The target is a bacterial HIT family protein.

Target sequence: MHTLVIAKRHVTDYFDLYQPELNAIQSMLKAQREQILAEDPAVRGFNVGINAGTDAGQTIFHVHVHLIPRREYDVADPRGGVRGVIPEKQKY

Starting binder sequence: QKSRREIFEEFLAQYPDPEDRKALEETFEIYNLLREVDANGGPFFVTPMSDENVEEFEERFGKLSEKHQELFIEMLDFMAEEEKRNQ

Folding the sequences together gives this model.
């Protein structure tokens, strides 16, 4: 189960969040992580995805944060792959 | 108890511009991808979603103009508060 955290204030850049907002994100992510781990013992880790800054490819202009549970082996090539000699830790 | 659509109609009534109303219909479809949006009184909405719905949300929300992304957030606030009141 993916969790989406969406800012109520209209702010485009994560780095323009105020400290109380940053504290609230941390608290909500910690609580949600605990809930997911309690509900799904197969979860072994999480990715946190944060949109930061704008560039030519950005299409969403409102701060949101993703909490992504990870369950199985990473998606690296089974043999370690061509790029598997430097295993991708957590891509997202 | 009012349905999600009935609550949305109350919000929609505040926007006479046909282009805004058309965009808001799309935002309502996007809202329906979200599960129990928790408004909490804090600075963020929190919503669990399936992986499939996240991909659709990003695609459809990203197609909205920045103005209409802002309208979605306003609608989200209205819907979450009204649904809580209708409990």
């Amino acid at each position: 189960m993916h969790t989406l955290v969406i800012a109520k204030r209209h702010v485009t850049d994560y780095f323009d969040l105020y400290q109380p907002e940053l504290n609230a994100i941390q608290s909500m992510l910690k609580a949600q992580r605990e809930q997911i781990l309690a509900e799904d013992p197969a979860v072994r880790g999480f990715n946190v995805g944060i949109n930061a800054g704008t560039d030519a490819g950005q299409t969403i202009f409102h701060v949101h944060v993703h909490l992504i549970p990870r369950r199985e082996y990473d998606v690296a090539d089974p043999r370690g792959g061509v790029r598997g000699v430097i295993p991708e830790k957590q891509k997202y | 108890q009012k349905s999600r659509r009935e609550i949305f109609e109350e919000f929609l009534a505040q926007y006479p511009d046909p282009e805004d109303r058309k965009a808001l219909e799309e935002t309502f479809e996007i809202y329906n991808l979200l599960r129990e949006v928790d408004a909490n009184g804090g600075p963020f909405f929190v919503t669990p979603m399936s992986d499939e719905n996240v991909e659709e949300f990003e695609e459809r929300f990203g197609k909205l103009s920045e103005k209409h992304q802002e309208l979605f957030i306003e609608m989200l606030d209205f819907m979450a508060e009204e649904e809580k009141r209708n409990q």

Every structure here is a computed model, and every binding outcome is a prediction drawn from those models, not a measurement.

## Positions 54 and 66

We begin by changing the binder's V to K at position 54 and E to L at position 66. This mutant shows poorer predicted binding, so the starting design remains our reference. Both helix positions keep their target partners, H2 and F61 respectively, while the binder's E58 loses its hydrogen bond to target H64. We can't tell which mutation is responsible.

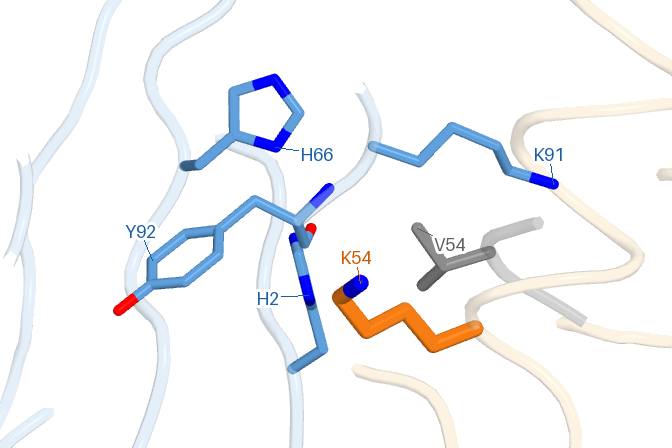
V to K at position 54 near target H2 and H66, with the old side chain gray, the new one orange and target residues blue. Throughout, dashed lines are the polar contacts of just the one model drawn; only those that persist from model to model count as bonds in the text.

## Positions 38, 43, 44 and 48

Next come D to K at position 38, P to M at 43, F to I at 44 and P to F at 48. The predicted effect is favorable, and this becomes the reference.

The pose shifts, and the binder's second strand slips along the target by a residue. Binder M43 takes over from F44 against the largely hydrophobic patch of target V5, I6, A7, I25 and M28. Binder I44 now pairs its backbone with target I6, and F48 pairs with target H2 while packing on L4. Binder K38 only grazes the target. The new alignment may fit better, but no single mutation can claim the credit.

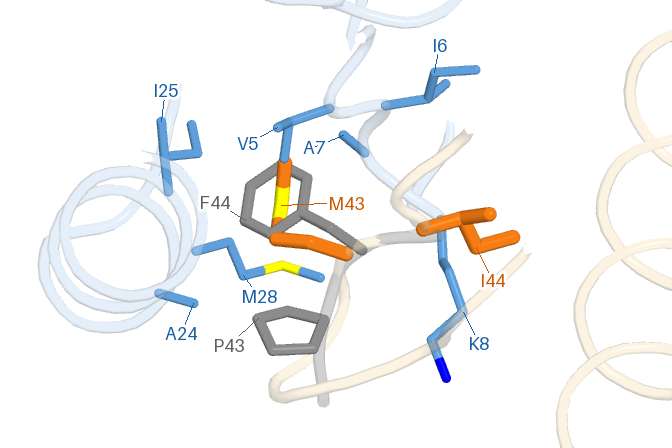
P to M at position 43 and F to I at 44, with target V5, I6, A7, K8, I25 and M28.

## Position 45

Now take F to S at position 45. Relative to the reference, the modeled interaction is stronger, and we carry this forward. The ring lay against target T3, M28 and Q32, whereas serine touches only M28. Meanwhile, the binder's first strand gains a salt bridge from R35 to target E39, and hydrogen bonds from E36 and K38 to target Q35. Perhaps the bulky ring was keeping that strand away.

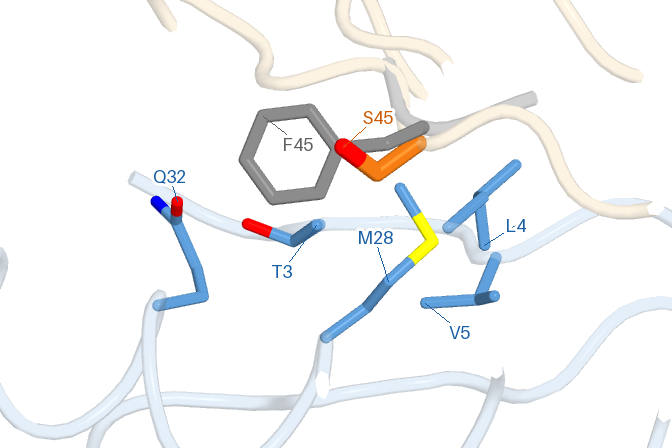
F to S at position 45, with target T3, M28 and Q32.

## Positions 34 and 45

L to A at position 34, with S to A at 45, yields a binder predicted to match the reference, which we keep. Binder position 34 has no lasting target contact either way, and A45 rests on target M28 as serine did. That suggests smallness matters more at 45 than the hydroxyl does.

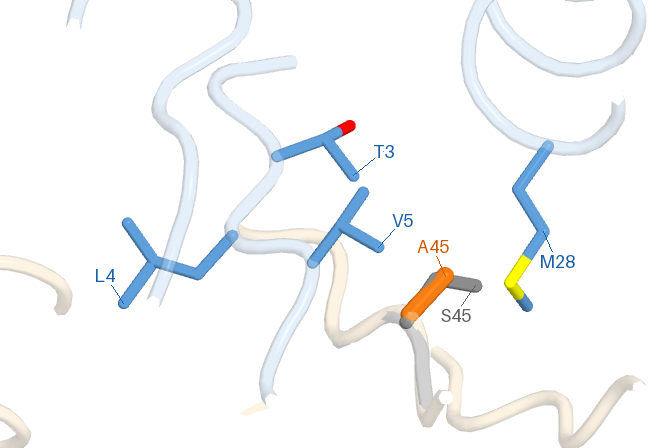
S to A at position 45, with target T3, V5 and M28.

## Positions 36 and 42

Here's the takeaway for E to Y at position 36 with G to D at 42: predicted binding improves, giving us a new reference. The tyrosine keeps the hydrogen bond to target Q35, adds one to Q32, and packs against M1 and Q32. Binder D42 retains the backbone pairing with target K8, though its charge sits awkwardly near target E21. The tyrosine looks the likelier contributor, but this pair doesn't separate them.

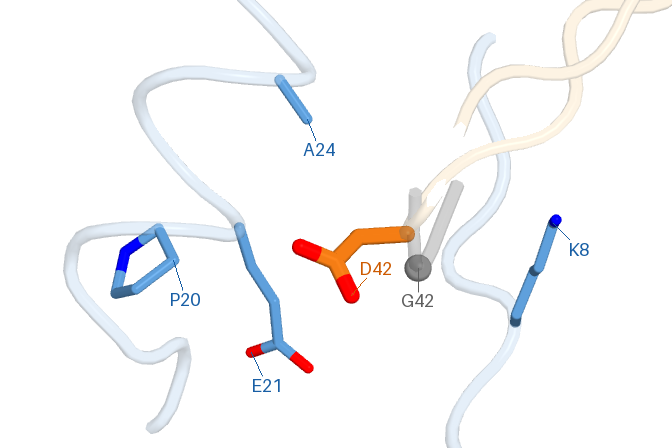
G to D at position 42, with target K8, E21 and A24.

## Positions 44, 54, 73 and 77

This mutant combines I to E at position 44, V to P at 54, I to V at 73 and D to N at 77. It shows far poorer predicted binding, and the reference stands.

Binder position 44 trades its backbone partner, target I6, for K8, bringing a negative charge near target E21. Binder N77 cannot make the salt bridge that D77 made to target K8, and V73 leaves K8 for H62. Proline at 54 still touches target H2 but may strain its own helix. Any of these could contribute.

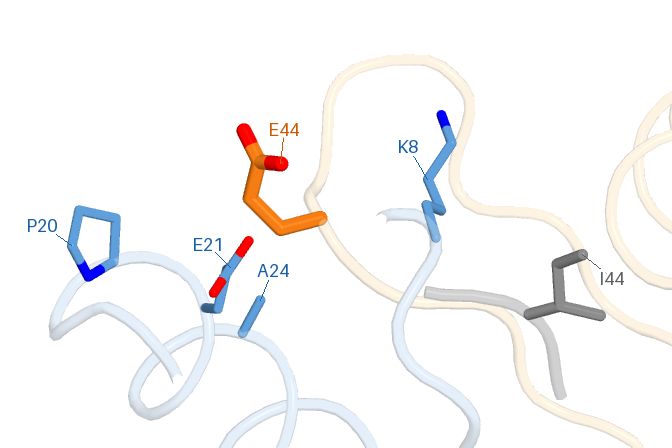
I to E at position 44, with the old binder overlaid on the new pose, near target K8 and E21.

## Position 51

D to E at position 51 has no predicted effect, so we leave it behind. The longer side chain hydrogen-bonds and packs with target H2, which aspartate only brushed. An extra contact need not bring a gain.

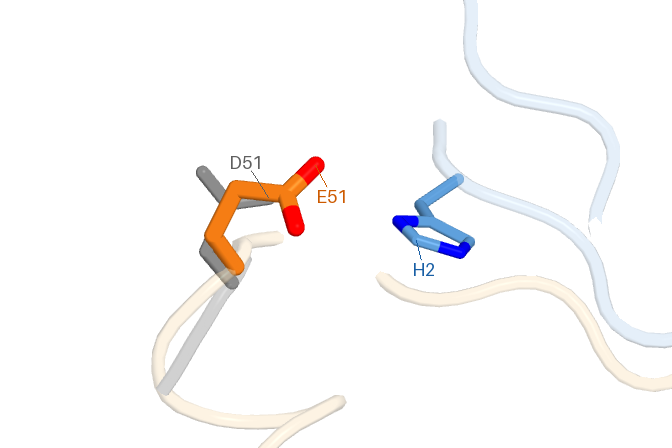
D to E at position 51, with target H2.

## Positions 48, 51, 57 and 61

Now we try F to W at position 48, D to R at 51, F to Y at 57 and F to L at 61. The modeled interaction is much weaker than the reference's, and we drop the set.

Binder W48 and R51 contact much what their predecessors did. Binder Y57 leaves target I6 for I60 and H64, while L61 keeps target I60 but loses H62. Disturbed packing beneath this binder helix is a plausible cause, though not an isolated one.

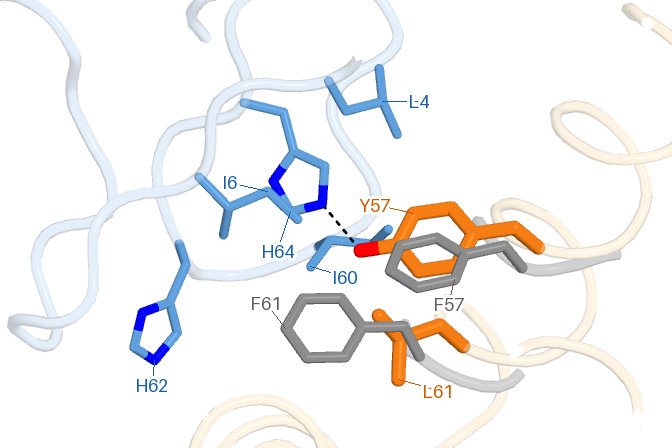
F to Y at position 57 and F to L at 61, with target L4, I6, I60, H62 and H64.

## Position 70

E to L at position 70 yields a binder expected to equal the reference, which stays. Leucine settles against target H10, which glutamate hardly reached, but binder D77 loses its packing on target K8. The changes may cancel.

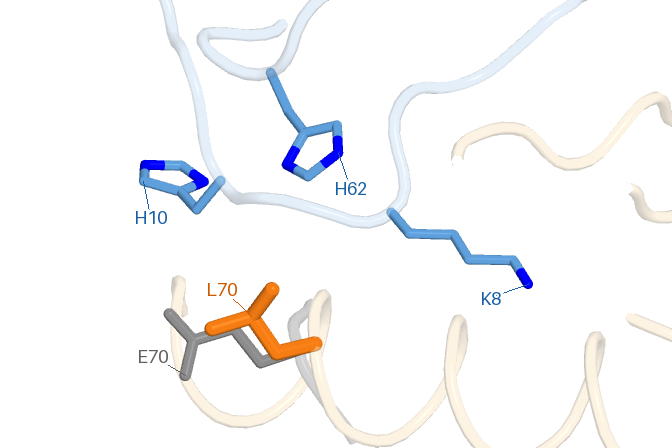
E to L at position 70, with target K8, H10 and H62.

## Positions 46, 57, 61 and 70

Take V to I at position 46, F to W at 57, F to H at 61 and E to P at 70. Predicted binding deteriorates, so none is kept. Binder I46 preserves valine's contacts with target L4 and I6. However, W57 exchanges target I6 for I60, H61 loses target H62, and the binder's Y36 comes off target M1 and Q32. Proline at 70 makes no steady contact and may unsettle its helix. The blame can't be divided.

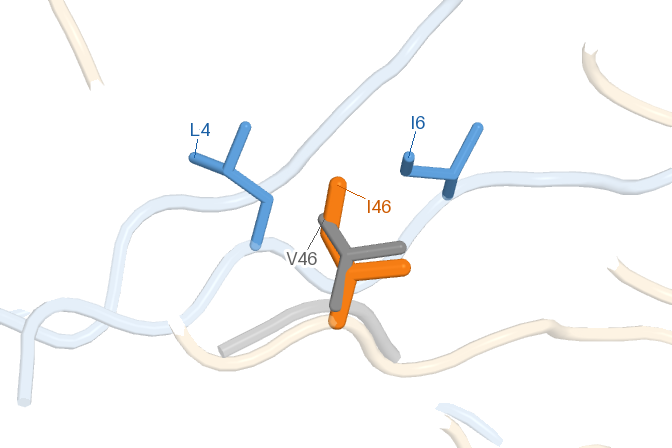
V to I at position 46, with target L4 and I6.

## Position 58

The mutant with E to L at position 58 shows unchanged predicted binding, and the reference holds. Leucine gives up the hydrogen bond to target H64, keeps I60 and adds packing on L4. Apparently either chemistry serves here.

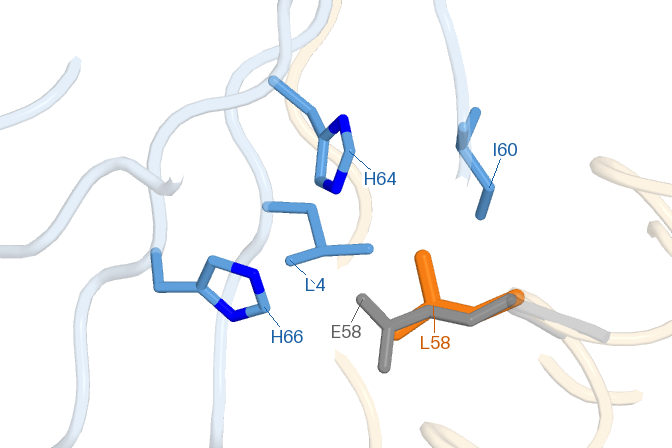
E to L at position 58, with target L4, I60 and H64.

## Positions 41 and 67

For G to D at position 41 with K to S at 67, the models indicate no effect, and we keep neither. Binder position 41 bonds to target K8 through its backbone, which aspartate can also do. Position 67 stays out of contact.

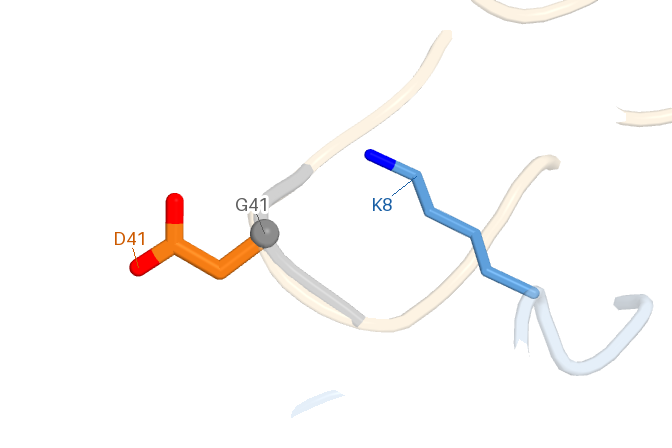
G to D at position 41, with target K8.

## Position 49

M to E at position 49 makes the predicted interaction neither stronger nor weaker, so the reference stays. Neither side chain on this binder loop holds the target. Binder E58 loses its bond to target H64, again without evident cost.

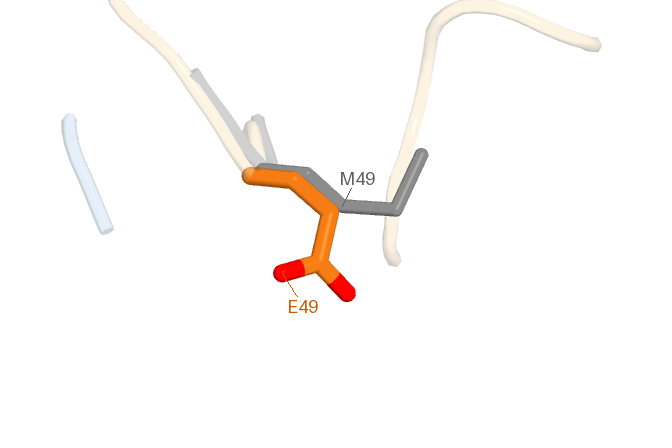
M to E at position 49, with no target residue close enough to draw.

## Position 36

Y to L at position 36 yields a looser binder in the models, so tyrosine stays. Leucine loses the packing on target M1 and Q32 and the hydrogen bonds to Q32 and Q35. This single mutation isolates the tyrosine's value. Hydrophobicity alone seems insufficient, and the site probably rewards a long, flat side chain with a polar tip.

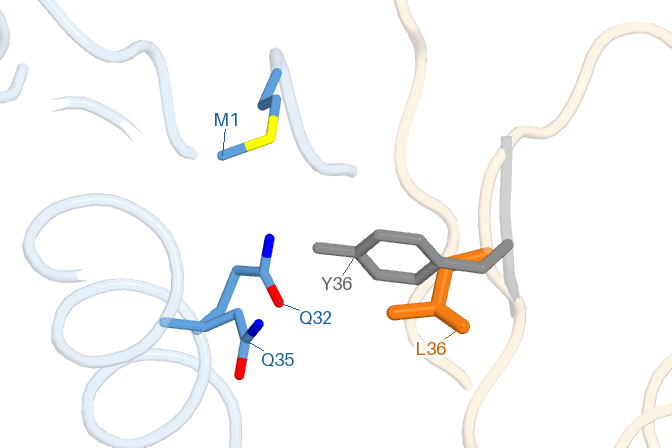
Y to L at position 36, with target M1, Q32 and Q35.

## Positions 42 and 57

With D to E at position 42 and F to Y at 57, predicted binding holds steady, as does our reference. Binder E42 keeps the backbone pairing with target K8 and packs on E21 and A24. Binder Y57 trades target I6 for a hydrogen bond to H64. So tyrosine at 57 can be tolerated, and probably doesn't by itself explain the earlier large drop.

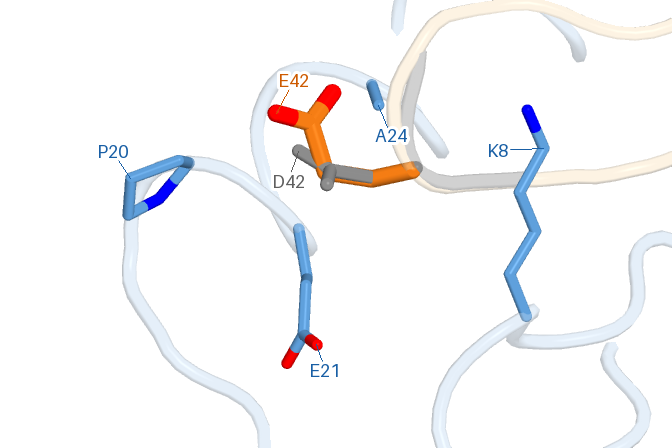
D to E at position 42, with target K8, E21 and A24.

## Positions 46 and 61

The mutant with V to E at position 46 and F to M at 61 shows much poorer predicted binding, and we discard it. Binder E46 keeps its backbone pairing with target L4 but loses the packing there, and sets a charge against hydrophobic I6. Binder M61 loses target H62. Burying a charge is probably costly, yet every mutant replacing the binder's F61 has also fared worse, so both remain suspects.

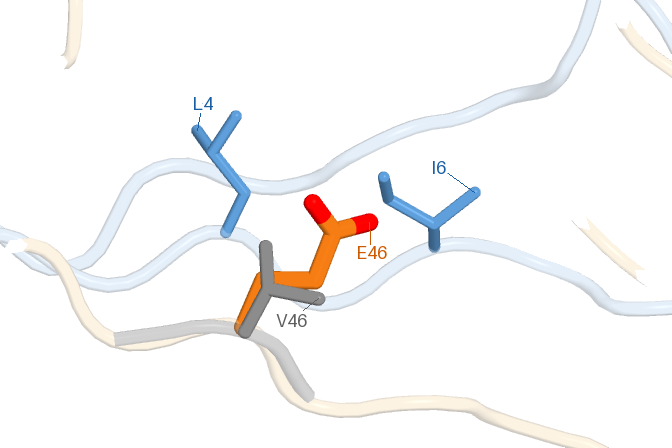
V to E at position 46, with target L4 and I6.

## Positions 41 and 58

G to E at position 41 with E to L at 58 is predicted to be neutral, leaving the reference in place. Binder E41 keeps the backbone bond to target K8, and L58 again packs on target L4 and I60. Both positions behave as they did earlier.

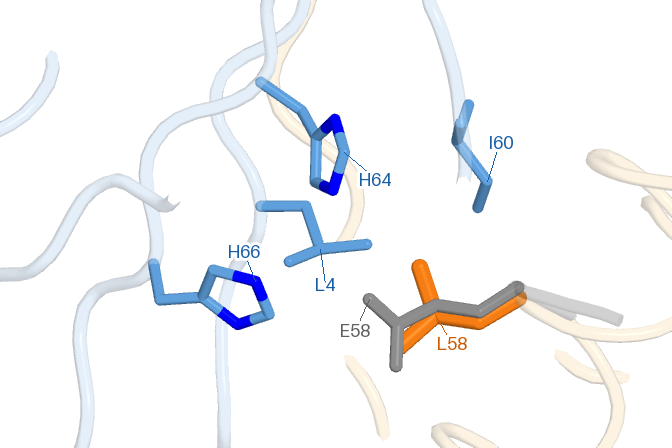
E to L at position 58, with target L4, I60 and H64.

## Position 2

K to L at position 2 leaves the modeled interaction level with the reference, and we don't adopt it. Neither residue at this end of the binder makes steady contact with the target.

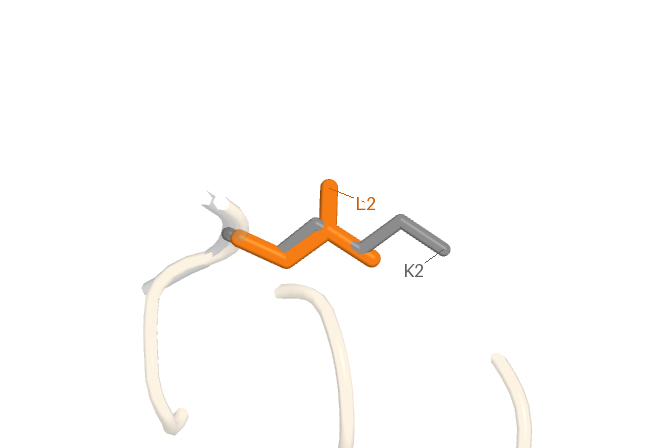
K to L at position 2, with no target residue near enough to show.

The best design overall is therefore the reference we reached with the mutations at 36 and 42. It is predicted to bind far better than the start, with a confidently modeled interface, and it carries Y36, K38, D42, M43, I44, S45 and F48.

Final binder sequence: QKSRREIFEEFLAQYPDPEDRKALEETFEIYNLLRYVKANGDMISVTFMSDENVEEFEERFGKLSEKHQELFIEMLDFMAEEEKRNQ

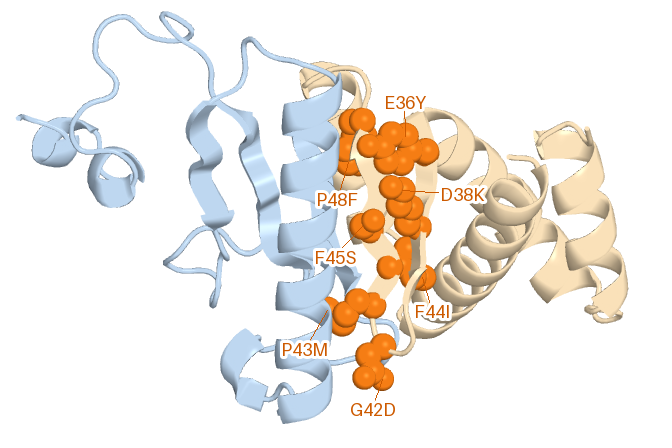
The whole final complex, with the target pale blue, the binder pale orange and side chains that differ from the start as orange spheres.

So what does this target want? The predictions favor a binder strand running along target H2 to K8, paired through the backbones of binder positions 42, 44, 46 and 48. They favor hydrophobic side chains on that strand: M43 against target V5, I25 and M28, I44 beside K8, V46 over L4 and I6, and F48 on L4. Binder position 45 does best small, and position 36 does best as tyrosine, reaching target M1, Q32 and Q35.

From the binder's helices, the models favor an aromatic at 57 over target L4, phenylalanine at 61 against target I60 and H62, and an acid at 77 beside target K8, although these were only tested in combinations. Binder positions 2, 41, 49, 51, 58 and 70 tolerate the side chains tried singly or in neutral pairs. The predictions argue against a bulky ring at 45 or leucine at 36 and, less directly, against acids at 44 or 46, replacing F61, or putting proline in the contacting helices.